Mutating a minibinder against 4a-hydroxytetrahydrobiopterin dehydratase

The target was 4a-hydroxytetrahydrobiopterin dehydratase from a Gammaproteobacteria bacterium.

Target sequence: MNENWVERKRPIRLERRIEFDDYEQTREFLDQAADLSEAESYYPDLSFSRTHVSVALHVQEGKKKIGKKILRFAELMDAIVPSLHKLDGTSEIVGK

Starting binder sequence: GNEFIFTVRGEGPKSKEEILRKAREFFEKHAANDEERRETFLQLLELALILLDRGYTPPEIRQ

Here is the predicted structure of the unmutated complex.
């Protein structure tokens, strides 16, 4: 189970709001999200400002549950966030 | 601050000309007369155009 995502209804989807330190991080995230979309052939809803992105992963048409493809996409997208911290070299010691 | 939110909704058709026309109209009505709002709007438009080139839908723009 992915703790960074909230399951919603109407419509059924996974959502995550991601905050960034500045515009450059936000831009880099969106560039990498686009790379992921191309690699996985899946395009989420993205709502963004200069320092945040809200992502919505909708279920496939006709489905009533979050499937494996959506869960995989969520995991891969989560991996982007630590890689942005690579710029300062301390991405692993997150003691949440 | 963050007075604008741009939303792209999955994969969609490309129509740069229509988006640029709508964005210009919105900019002139809501952002052109405020330096901070101008900067913010133009940065977000840049992001939306990057996403459009990468297969996402045109942005929906809100205040």
């Amino acid at each position: 189970m992915n703790e960074n995502w909230v399951e919603r209804k109407r419509p059924i989807r996974l959502e995550r709001r991601i905050e960034f330190d500045d515009y450059e991080q936000t831009r880099e995230f969106l560039d990498q999200a686009a790379d992921l979309s191309e690699a996985e052939s899946y395009y989420p809803d993205l709502s963004f400002s200069r320092t945040h992105v809200s992502v919505a992963l909708h279920v496939q048409e006709g489905k009533k549950k979050i499937g494996k493809k959506i869960l995989r996409f969520a995991e891969l997208m989560d991996a982007i966030v630590p890689s942005l911290h690579k710029l300062d070299g301390t991405s692993e010691i997150v003691g949440k | 601050g963050n007075e604008f939110i741009f939303t792209v909704r999955g994969e969609g058709p490309k129509s740069k000309e229509e988006i640029l026309r709508k964005a210009r109209e919105f900019f002139e009505k809501h952002a052109a007369n405020d330096e901070e709002r101008r900067e913010t709007f133009l940065q977000l438009l840049e992001l939306a155009l990057i996403l459009l080139d990468r297969g996402y839908t045109p942005p929906e723009i809100r205040q």

All structures and binding changes here came from computational prediction, and none was measured.

The first mutant changed E to L at binder position 11 and L to H at 51, and was predicted to be strongly affinity-reducing. No reliable binding pose emerged. Loop residue E11 had rested against target Y43, and L51, in the second helix, against target L30, L46 and F48. Polar histidine probably suited that greasy patch poorly, though neither mutation was tested alone.

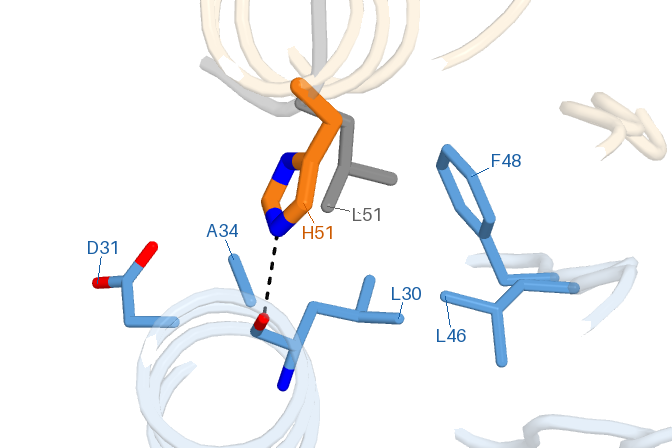
L to H at 51 with target L30, D31, A34, L46 and F48; close-ups show old side chains in gray, new ones in orange and target residues in blue. The close-ups each come from a single predicted structure, whose polar contacts are dashed; some don't hold up in repeat predictions, and the text doesn't count them.

Under T to G at position 7, V to A at 8, L to F at 47 and L to I at 51, predicted affinity fell sharply. In the binder's first strand, G7 lost threonine's hydrogen bond to target S47, while A8 kept its backbone bond to target L46 but lost the packing. In the helix, F47 additionally reached target T26 and R50, and I51 lost target L46. Trimming the strand may have outweighed any gain.

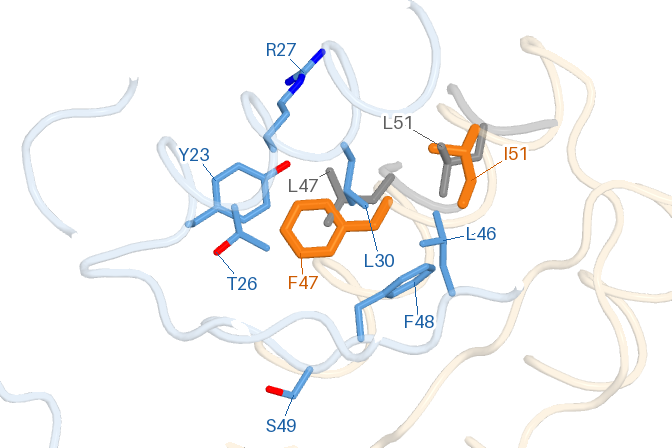
L to F at 47 and L to I at 51, with target Y23, T26, R27, L30, L46 and F48.

The modeling suggested that L to H at position 44 with L to V at 47 greatly loosened binding relative to the parent sequence. The binder's placement became uncertain. Both helical leucines had touched target F48, with L44 also covering target S49 and R50, and L47 target Y23, R27 and L30. Added polarity and shorter reach plausibly spoiled that fit.

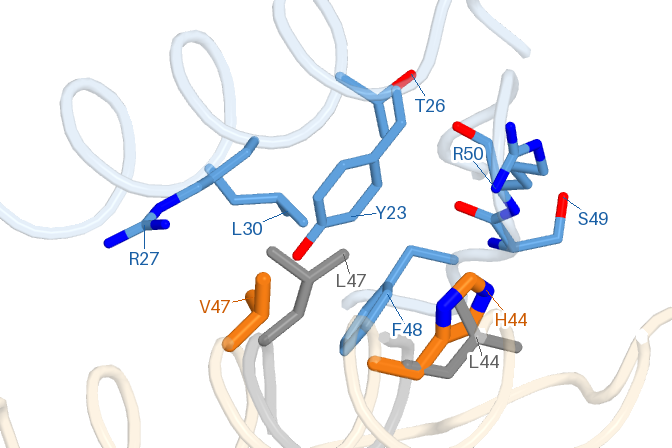
L to H at 44 and L to V at 47, with target Y23, R27, L30, F48, S49 and R50.

Swapped into the parent sequence, F to R at position 4, I to L at 50, R to K at 54 and Y to K at 56 severely impaired predicted binding, leaving no dependable pose. Binder F4 and I50 had only grazed the target. Binder R54, however, had formed salt bridges with target D35 and E38, and loop residue Y56 had nestled among target A34, S37, Y43, P44 and L46. Lysine was probably a poor substitute for that ring.

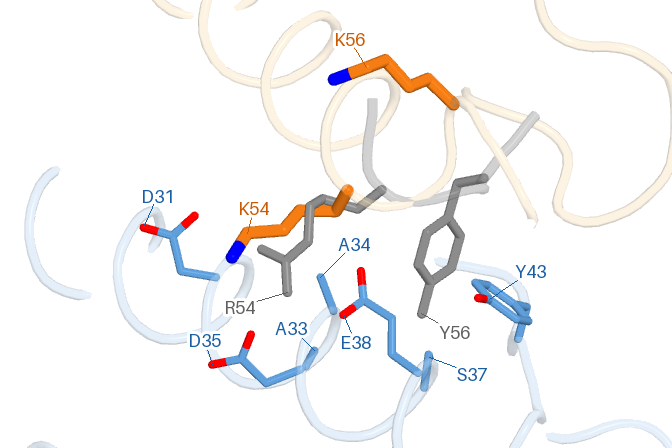
Y to K at 56 and R to K at 54, overlaid on the earlier pose, with target A34, D35, S37, E38 and Y43.

For L to Y at position 44 alone, the prediction was a large loss of affinity. The complex no longer had a convincing arrangement, suggesting that the space leucine filled against target F48, S49 and R50 could not accept a bulky phenol.

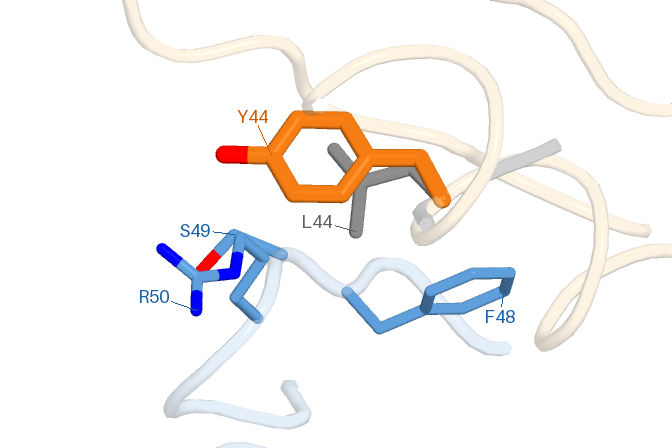
L to Y at 44, with target F48, S49 and R50.

With G to A at position 10, K to R at 16, L to R at 42 and T to P at 57, binding was expected to decrease steeply. Of these, only loop residue G10 had steadily contacted the target, and alanine lost its backbone bond to target P44. Binder R9 also lost its salt bridge to target D45. The other mutations could have acted through the binder's fold.

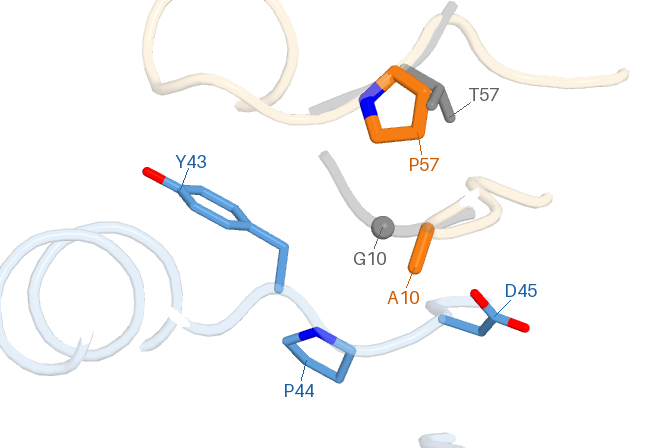
G to A at 10 and T to P at 57, with target Y43, P44 and D45.

The mutant combining Q to R at position 43, A to M at 48, R to E at 54 and Y to W at 56 was computed to be strongly affinity-reducing, with no trustworthy pose. Binder Q43 had hydrogen-bonded to target R50, and binder R54 had paired with target D35 and E38, so both replacements risked charge repulsion. The larger residues at 48 and 56 may have added crowding.

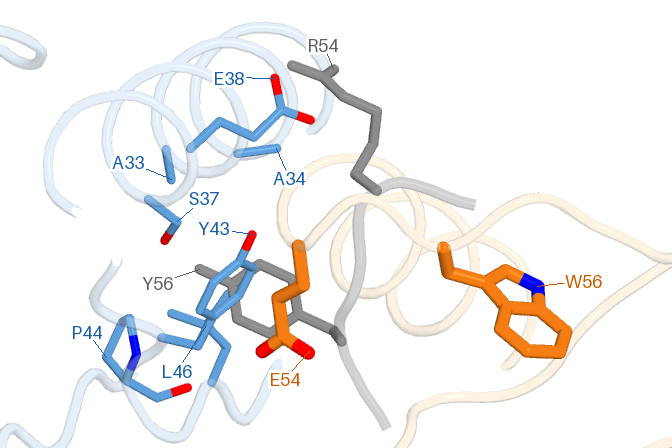
Y to W at 56 and R to E at 54, overlaid on the earlier pose, with target A34, S37, E38, Y43, P44 and L46.

Under F to L at position 6 and E to K at 11, predicted affinity went down. Binder L6 retained the backbone bond and packing with target F48, and K11 still touched target Y43. Binder L44 lost contact with target F48, hinting that the ring at 6 helped organize that cluster, although its effect was not isolated.

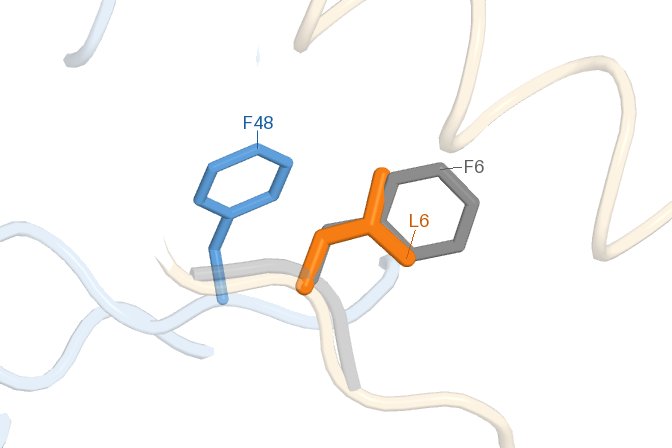
F to L at 6, with target F48.

The modeling suggested that F to D at position 6, G to D at 10, L to F at 44 and G to K at 55 loosened binding drastically. The binder could not be placed reliably. In the parent arrangement, the aspartates would have faced the target's hydrophobic F48 and acidic D45, both plausible mismatches, and position 44 again carried a ring. Binder G55 had only brushed target Y43.

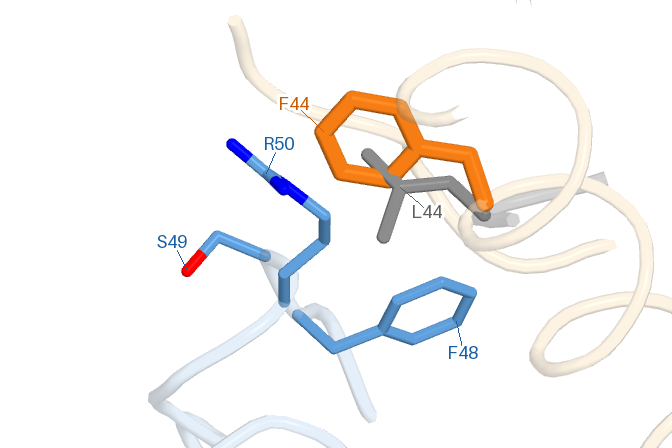
L to F at 44, with target F48, S49 and R50.

Swapped into the still unchanged parent sequence, F to Y at position 27 boosted predicted binding and was carried forward. Neither residue at this first-helix position steadily touched the target. Binder V8 gained packing with target F48 while binder L51 lost target L30, so the contacts offered no clear explanation.

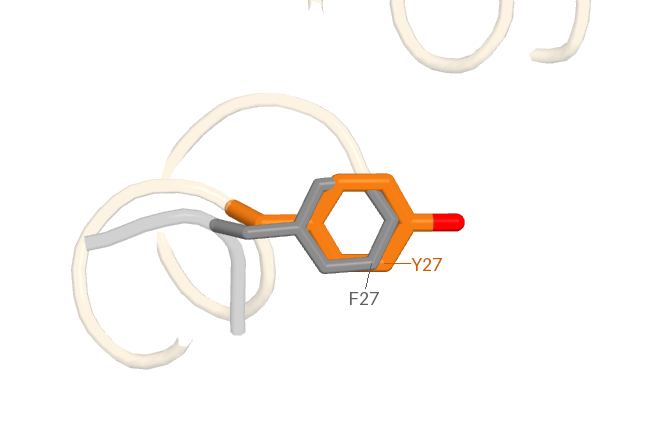
F to Y at 27, with no target residue near enough to draw.

For F to I at position 4, the prediction was enhanced affinity, and the mutation was kept. Phenylalanine had skimmed target F48 and S49, whereas I4 made a backbone hydrogen bond to S49 and neighboring binder E3 engaged target H52. Beta-branched isoleucine may have favored an extended backbone leading into the strand.

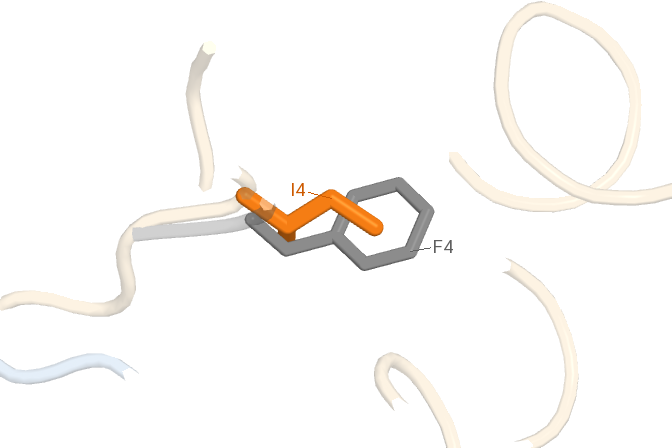
F to I at 4, with no target residue near enough to draw.

With E to R at position 11, K to Q at 14, Y to F at 56 and P to S at 58, binding was expected to increase, and all four entered the parent sequence. Binder R11 reached target H58, and its charge may have suited nearby target D45. Binder F56 gave up the hydrogen bond to target S37 but kept the ring's packing, suggesting that the hydroxyl was dispensable. Positions 14 and 58 stayed off the interface, and no single mutation could be credited.

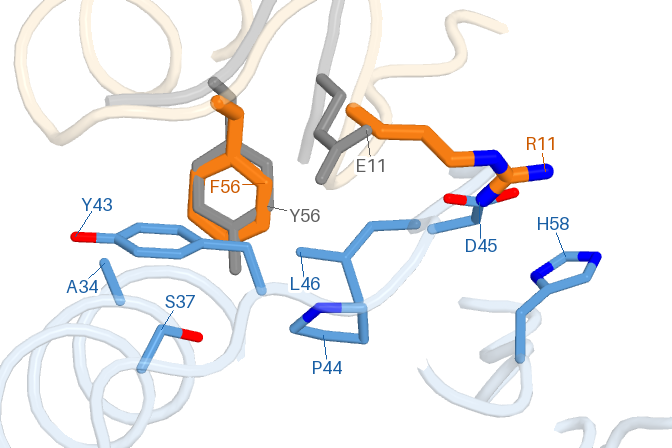
Y to F at 56 and E to R at 11, with target A34, S37, Y43, P44, D45, L46 and H58.

The mutant with R to L at position 9 and F to K at 56 was predicted to be strongly affinity-reducing. Binder L9 still touched target D45 but could not form a salt bridge, and K56 abandoned the patch of target A34, Y43, P44 and L46. Either loss could have been costly.

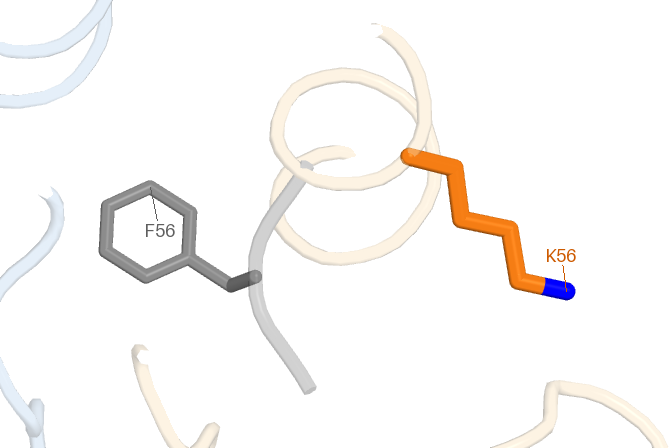
F to K at 56, with the old binder overlaid on the new pose and no target residue near enough to draw.

Under E to A at position 17, predicted affinity held roughly steady, and the parent sequence was retained. This first-helix position had no lasting target contact before or after.

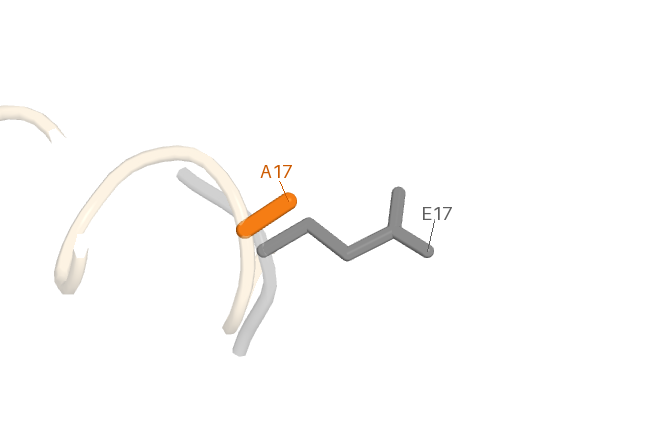
E to A at 17, with no target residue near enough to draw.

The modeled complex suggested that G to A at position 10 with K to R at 16 left binding about the same, so neither was kept. Binder A10 preserved the backbone bond to target D45 and touched target Y43, while R16 stayed off the interface. The earlier steep loss involving this pair may therefore have come from R42 or P57 in the binder, although the parent sequence had since changed.

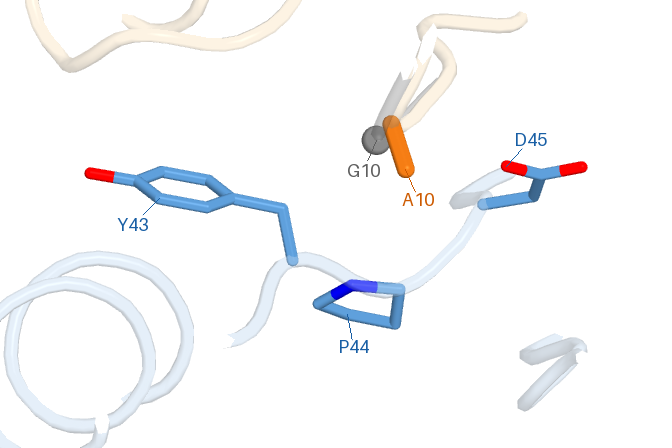
G to A at 10, with target Y43, P44 and D45.

Swapped into the parent sequence, L to F at position 42 and P to L at 59 boosted predicted binding and were kept. These residues, in the second helix and second strand respectively, made no persistent target contact. Binder V8 regained target F48 and binder L51 regained target L30, while binder G10 lost its bond to target D45. An indirect adjustment of packing was a plausible cause.

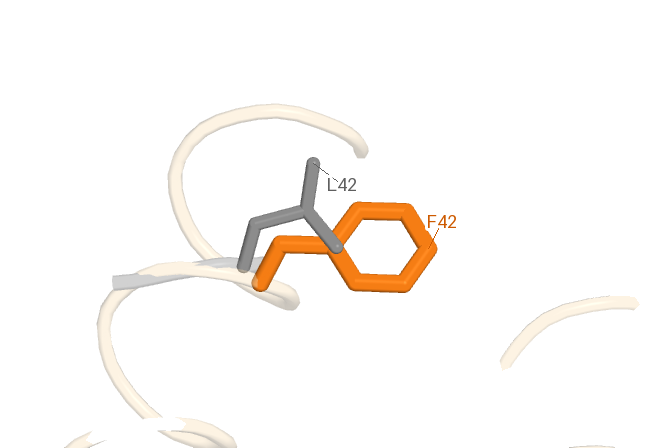
L to F at 42, with no target residue near enough to draw.

That mutant was the best overall, with a confidently modeled interface and far better predicted binding than the start.

Final binder sequence: GNEIIFTVRGRGPQSKEEILRKAREFYEKHAANDEERRETFFQLLELALILLDRGFTSLEIRQ

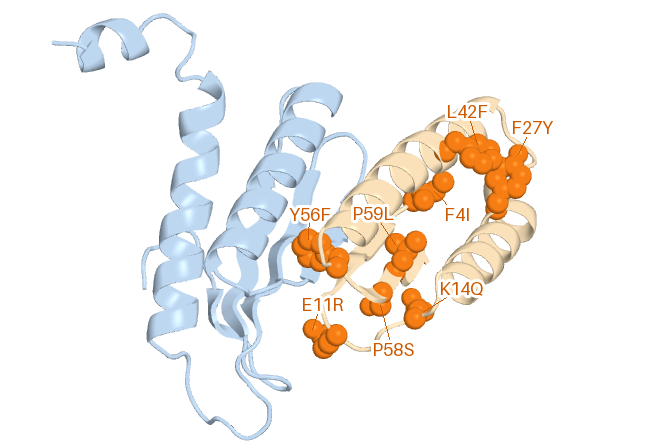
The final complex, with the target in pale blue, the binder in pale orange and side chains that differ from the start as orange spheres.

Overall, the predictions favored a binder strand pairing through F6 and V8 with target F48 and L46, supported by I4 and T7 bonding to target S49 and S47. Beside it, they favored helical leucines at 44, 47 and 51 over the surface around target F48 and L30, and phenylalanine or tyrosine at 56 against target A34, Y43, P44 and L46. Positive side chains complemented the target's acids, with binder R9 and R11 meeting target D45, and binder R54 meeting target D31, D35 and E38.

The clearest thing to avoid was tyrosine at 44. On the evidence of combined mutations, the predictions also disfavored polar residues in the hydrophobic cluster, smaller side chains along the strand, lysine at 56, and like charges facing each other across the interface.